# Mutating a nanobody against a phage DNA binding domain protein

The target, a DNA binding domain protein from an unclassified Caudoviricetes virus: METAICSYCGEEKEIVASDNQGHKFCYDCMYGDDPNIPVCPEGDAYCEEQRNGYIDSKFMNMCYEVDQREAANDGTESEGTGEEPAPAEDSEEGA

The starting nanobody: QVQLQESGGGLVQPGGSLRLSCTASESISSLNFMGWYRQISGKERELVARINIDFDTTDYSDSVKGRFTITRDNTKNTVYLQMNSLKRGDTAVYYCNAIRILDILRYAIWGQGTQVTVSS

This is the structural model for those sequences.
């Protein structure tokens, strides 16, 4: 298994899912503590097909979500560029 | 390392038909899923049709069920999407997708996309 930075959680972990567009995801992000992943009896092909369908949909959604994060950052500079918004001294309310 | 190449997109009138092809650079019998997603302008990619290579079963979105058919030809390493009764709402970029599964490991491959435009 490859060890790399997980695209979803940002931690350096063993990678269990990747694509040809640079997305990489660790076990915890793909499979960890997800009650919606079906538990299948051994040899139940229909159950396993549904499980793979759910996991693959989750994988695609995670890819999409990461891309949306990157598009947002690419379109504007990240935190720390420019001045803080005039913080609403108005909204600060009597500090 | 597997690459996917789509073809068969184009302009067609409502009610018309098109057949998309997606050819893999390696044997598709080494893949577990192949299928098609589409991206309508301004929207997320959505599943259109998918075939489970191992079990030869298919899954379709409700919006295309009965109109689109996914098939495969292992000897050409190709998956086809036959699109009949096309509607203006089917206008999108269609992306071939494949997934290889080895135990807990998953690798997804995307093609470059092919444009389908349904307009009179």

Both chains are numbered sequentially, not by an antibody scheme. Every structure and outcome here was computed, and none comes from a binding experiment.

The site comprised a target strand at V16 to D19, the loop after it, and helical surfaces including Y27, Y31 and much of A45 to Y64. The nanobody's CDR3 paired its backbone with the strand, while CDR1, CDR2 and the framework met the helices. Each mutant was built on and compared with the current lead, initially the starting nanobody.

## Y107R + I109V

In CDR3, Y107 lay against target S18, D19 and N20, while I109 grazed target N20. The mutant underperformed badly in silico and had no reliable pose, so contacts could not explain the result.

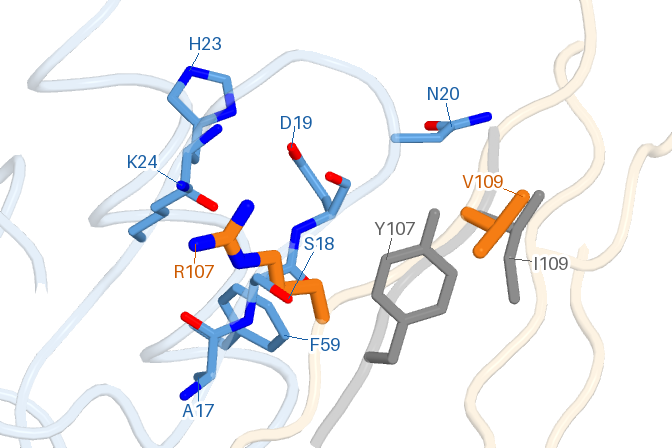
Y107R + I109V on the earlier design's pose near target S18, D19 and N20, with old side chains gray, new ones orange and target residues blue. These views use one predicted model apiece and draw its polar contacts as dashes; the text goes by what most predictions agree on, which may be fewer bonds.

## R106N + Y107V

Y107's neighbour R106 paired its backbone with target V16 and S18. It also hydrogen-bonded to target Y31 and N52, lay against I55 and F59, and formed a salt bridge with D56. Replacing both residues was predicted to impair binding severely. No dependable pose emerged, leaving each mutation's share unknown.

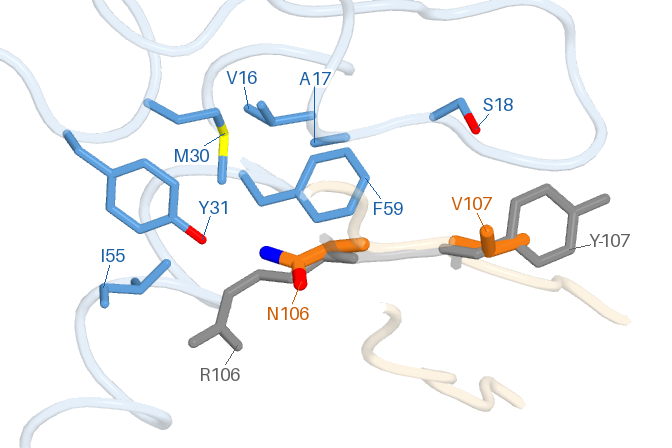
R106N + Y107V on the earlier design's pose near target V16, S18, I55 and F59.

## F33Y + R106E

F33 in CDR1 rested on target N52, and R106 supplied the salt bridge to target D56. This mutant was far inferior by the score and could not be placed with confidence. Glutamate may have been repelled by target D56, though no contacts were available to check.

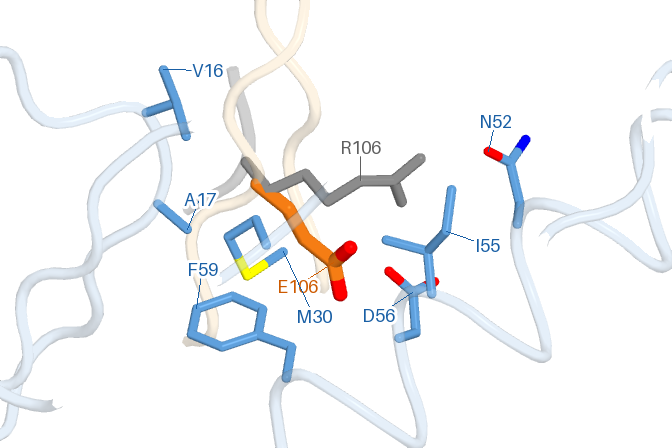
R106E on the earlier design's pose near target I55, D56 and F59.

## R106I + I109V

Here isoleucine replaced the arginine that reached target Y31, N52 and D56, and valine replaced I109 at the edge of target N20. The mutant outperformed the start in silico and became the current lead.

In a shifted pose, I106 kept the backbone pairing and nestled against target A17, M30, I55 and F59. V109 contacted target N20, and R50 in CDR2 took over the salt bridge to target D56. The greasy patch around position 106 probably suited isoleucine, although neither mutation was tested alone.

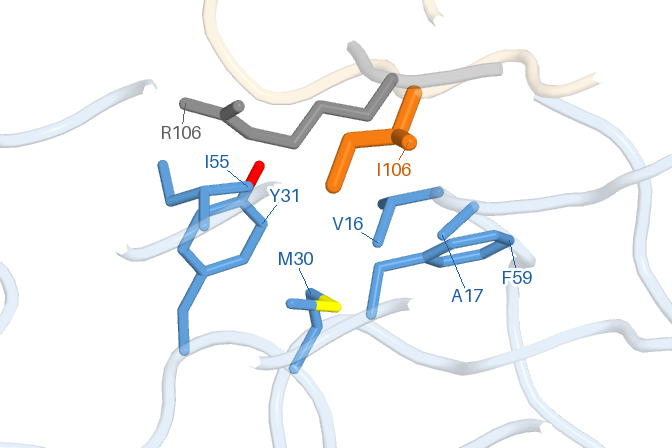
R106I near target A17, M30, I55 and F59, with the earlier binder laid onto the new pose.

## N97D + L105P

At the base of CDR3, N97 touched target M60; farther along, L105 covered target M1 and V16. A large loss of binding was predicted. D97 brought a negative charge near target D56. P105 kept the leucine's partners, but I104 lost its packing and backbone hydrogen bond with target Y31. Repulsion and a distorted loop were both plausible causes.

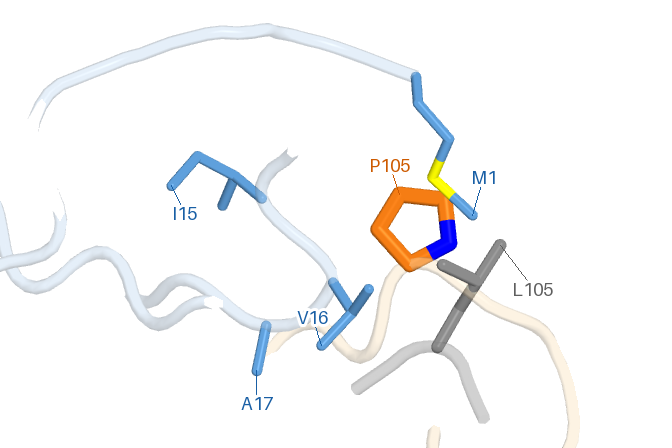
L105P near target M1 and V16.

## N52Y + F55M

In CDR2, the nanobody's N52 skimmed target E49, and F55 lay across target A45 and E49. The pair was inferior by the score. Y52 reached target E49 and G53, but M55 lost target A45, suggesting that the added contact did not make up for the missing phenyl ring.

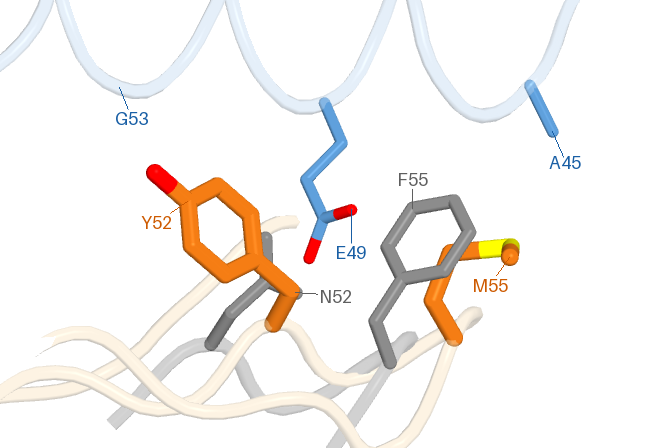
N52Y + F55M near target A45, E49 and G53.

## F55L + Y107L

Leucines replaced F55, on target A45 and E49, and Y107, which now only brushed target S18. The mutant underperformed in silico. L107 added little, while L55 lost target A45. Nanobody T57 also lost its hydrogen bond to target E49, and nanobody D54 approached that same acid. The ring at 55 may have helped position CDR2.

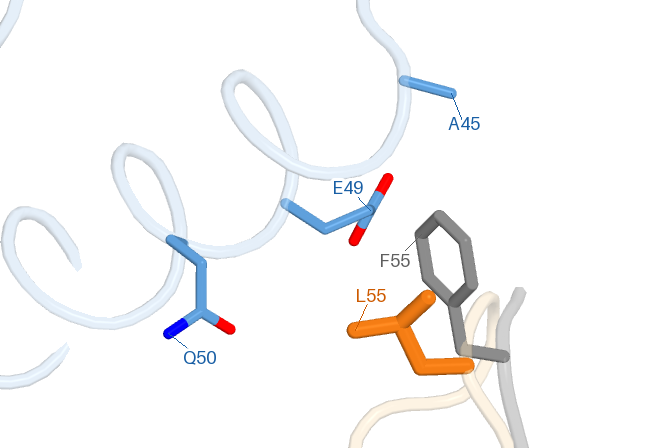
F55L near target A45 and E49.

## I104V + I106Q

I104 in CDR3 leaned on target Y27 and Y31, with a backbone hydrogen bond to the latter; I106 occupied the patch by target M30 and F59. The combination was far inferior by the score, with no trustworthy pose. Trimming one hydrophobic side chain and making the other polar may have weakened two anchors at once.

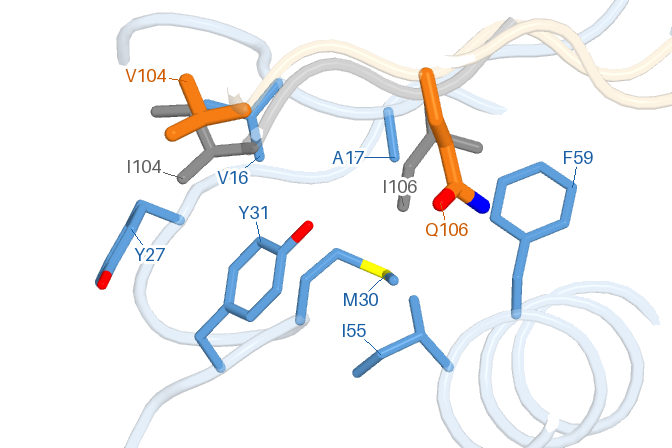
I104V + I106Q near target Y27, M30, Y31 and F59.

## F33L + I104T

F33 now spanned target N52, G53 and D56, while I104 sat on the target's two tyrosines. These mutations were predicted to impair binding. The pose moved, and L33 lost target G53. T104 retained the isoleucine's partners, but a smaller, more polar side chain probably covered their rings less well.

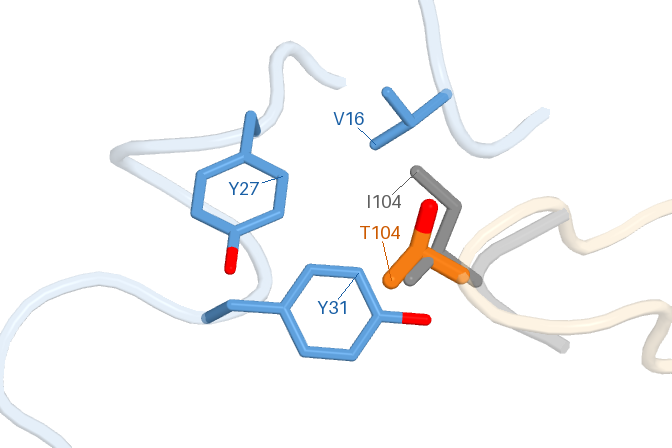
I104T near target Y27 and Y31.

## A108S + V109G

A108 paired its backbone with target S18 and N20 and touched F59; V109 rested on target N20. In silico, the mutant underperformed the current lead. S108 preserved those contacts and added target D19, whereas G109 barely reached target N20. Glycine's flexibility may have loosened the paired segment.

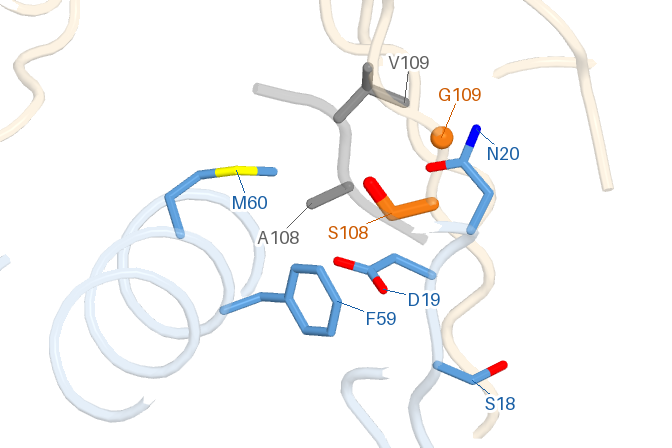
A108S + V109G near target S18, D19, N20 and F59.

## F55H + I99Y

F55 covered target A45 and E49, and I99 in CDR3 lay against target D56 and F59. The prediction was for severely impaired binding. As the pose shifted, H55 nearly lost both partners, Y99 kept only target D56, and R50 left target G53. Tyrosine may have been too bulky, and histidine a poor substitute for a nonpolar ring.

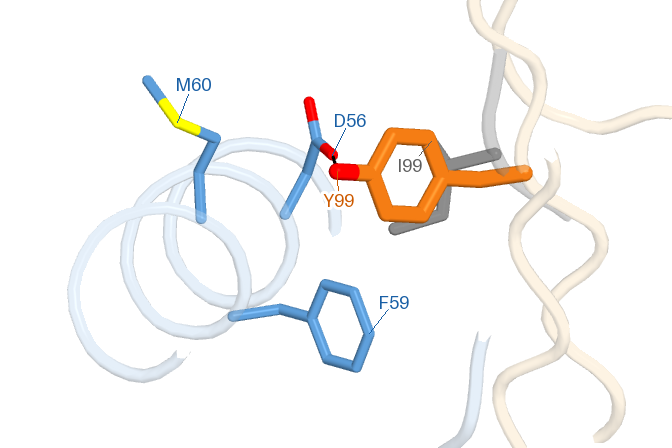
I99Y near target D56, F59 and M60.

## F33N + Y107N

Asparagines replaced F33, over target N52, G53 and D56, and Y107, at the fringe of target S18. This mutant was superior by the score, and both mutations were carried into the current lead.

N33 hydrogen-bonded to target D56 and N107 to target S18, although R50 lost target G53 and I99 lost target F59. Small amides apparently suited these polar partners better than large rings did, but their separate contributions were unresolved.

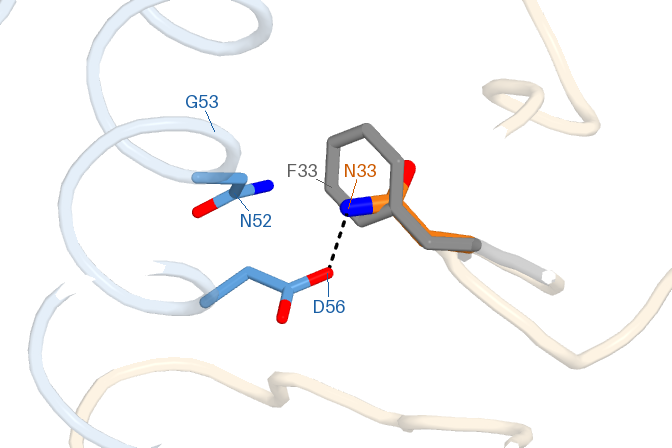
F33N near target N52, G53 and D56.

## I104G + I106R

This pair removed the side chain lying on target Y27 and Y31 and returned arginine to the patch by target M30. It underperformed by a wide margin in silico. In an altered pose, G104 left both tyrosines. R106 regained its salt bridge to target D56 while R50 lost its own, suggesting that the arginines competed and nothing offset the lost packing.

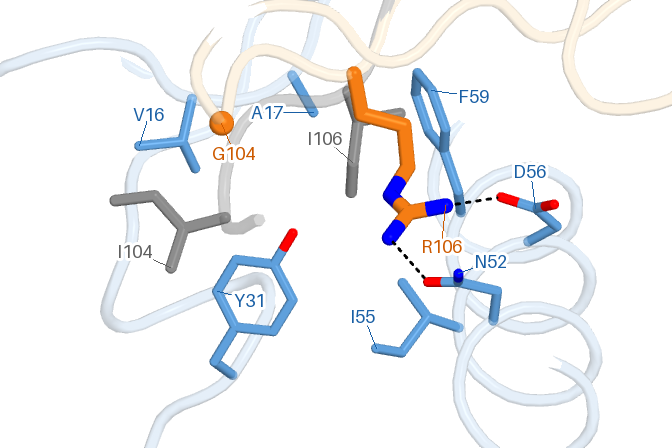
I104G + I106R near target Y31, N52, D56 and F59.

## R50Q + D103Y

R50 formed a salt bridge with target D56 and a hydrogen bond with target S57. In CDR3, D103 made a backbone hydrogen bond to target R51. The mutant was inferior by the score. Both replacements made only glancing contact, so the loss of these polar links was the likely cost.

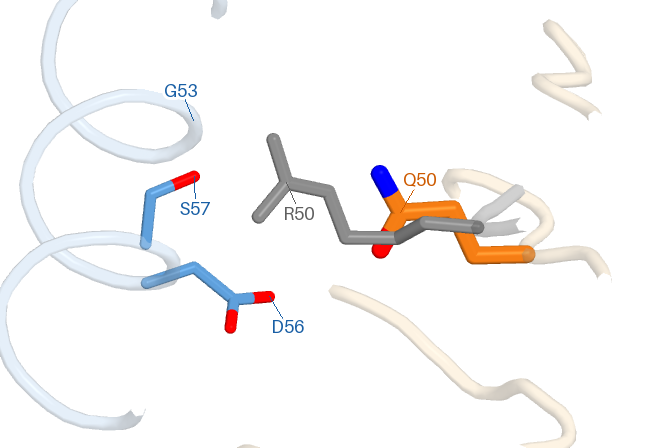
R50Q near target D56 and S57.

## I104M + L105Q

I104 contacted target Y27 and Y31, and L105 target M1 and V16. Changing both was predicted to impair binding. M104 held target Y31 but traded Y27 for R51, Q105 only skimmed the surface, and T57 lost target E49. Branched hydrophobic side chains seemed the better fit for this stretch.

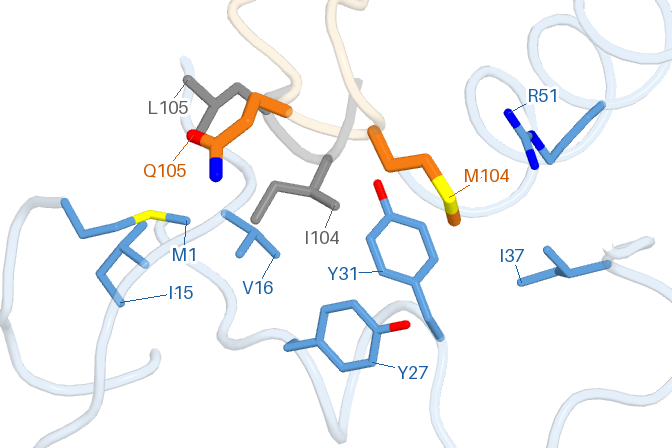
I104M + L105Q near target M1, V16, Y27, Y31 and R51.

## R50H + D103T

Histidine replaced R50, the partner of target D56 and S57, and threonine replaced D103, the partner of target R51. The mutant underperformed in silico. H50 hydrogen-bonded to target D56, but the salt bridge and the bonds to target S57 and R51 disappeared. Histidine probably lacked the necessary reach and charge.

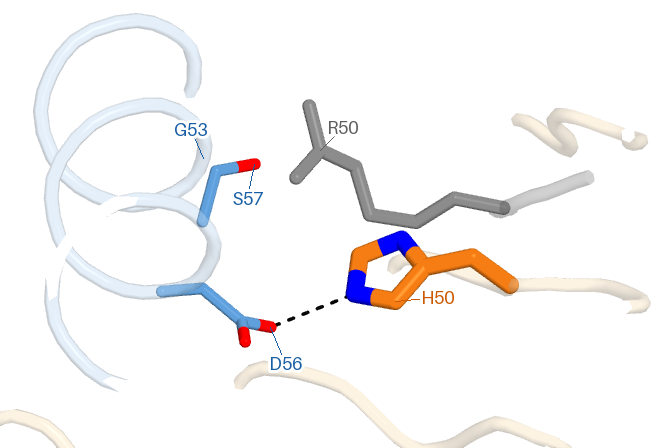
R50H near target D56 and S57.

## I104G + V109I

I104 lay on target Y27 and Y31, while V109 by now hardly touched target N20. The mutant was far inferior by the score. The pose shifted and I109 contacted target N20, but G104 kept only the backbone bond to target Y31. Both mutants containing I104G fared badly, pointing to the missing side chain.

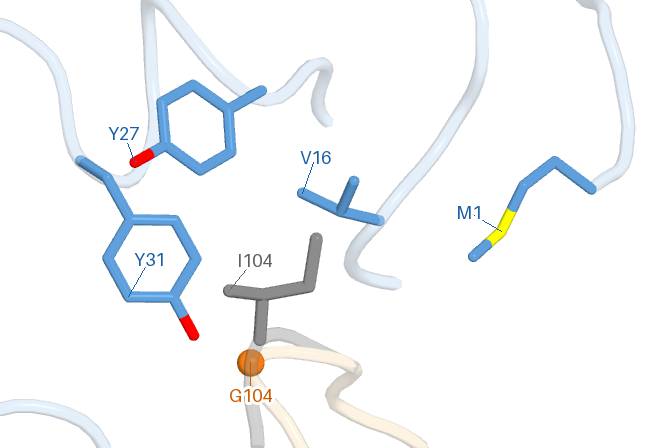
I104G near target Y27 and Y31.

## N97K + I101N

N97 grazed target M60, and I101 in CDR3 rested on target N52 and I55. Binding was predicted to suffer greatly. K97 gained a salt bridge to target D56, but N101 lost nearly all its packing and R50 lost its bond to target S57. Another charge near target D56 apparently could not compensate.

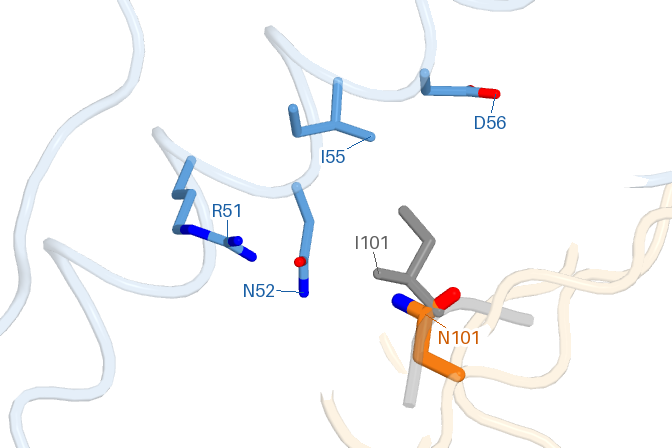
I101N near target N52 and I55.

## D103S + L105P

D103 bonded through its backbone to target R51, and L105 covered target M1 and V16. This mutant underperformed heavily in silico. S103 made no stable contact, P105 kept only target V16, and I104 lost target Y27 and its bond to Y31. That bond vanished in both L105P mutants, suggesting that proline bent the loop out of place.

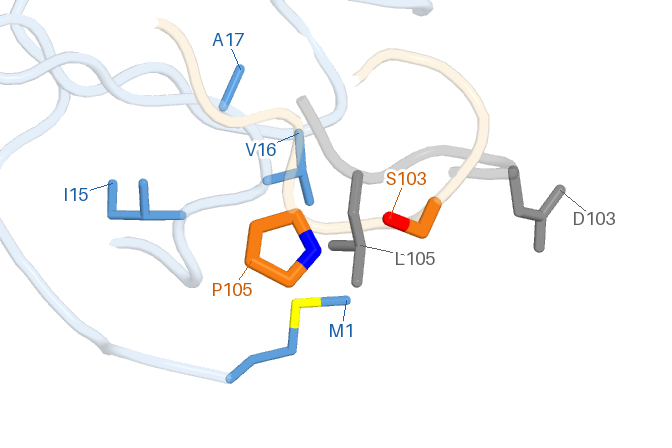
D103S + L105P near target M1 and V16.

## The final design

The best design was F33N + R106I + Y107N + I109V. It far outperformed the start in silico and had a confidently predicted interface.

Its sequence: QVQLQESGGGLVQPGGSLRLSCTASESISSLNNMGWYRQISGKERELVARINIDFDTTDYSDSVKGRFTITRDNTKNTVYLQMNSLKRGDTAVYYCNAIRILDILINAVWGQGTQVTVSS

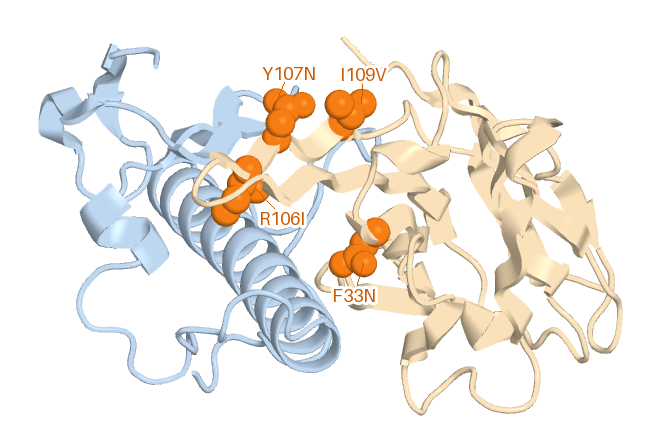
The final complex, with the target pale blue, the nanobody pale orange and the mutated side chains as orange spheres.

## What the predictions favor

The models favored a CDR3 whose backbone at 106 and 108 paired with target V16, S18 and N20, surrounded by branched hydrophobic side chains. I104 covered target Y27 and Y31, L105 covered target M1 and V16, I101 met target I55, and I106 filled the patch at target A17, M30, I55 and F59. Nearby, F55 spanned target A45 and E49, and framework Y37 and W110 rested on target M60.

Polar positions favored specific partners: R50 for target D56 and S57, N33 for target D56, N107 for target S18, and D103 for a backbone bond to target R51.

The predictions argued against glycine or other substitutes at 104, proline at 105, acids near target D56, and replacing R50, F55 or I101. Because mutations came in pairs, these preferences remained inferences, best supported where different mutants showed the same loss.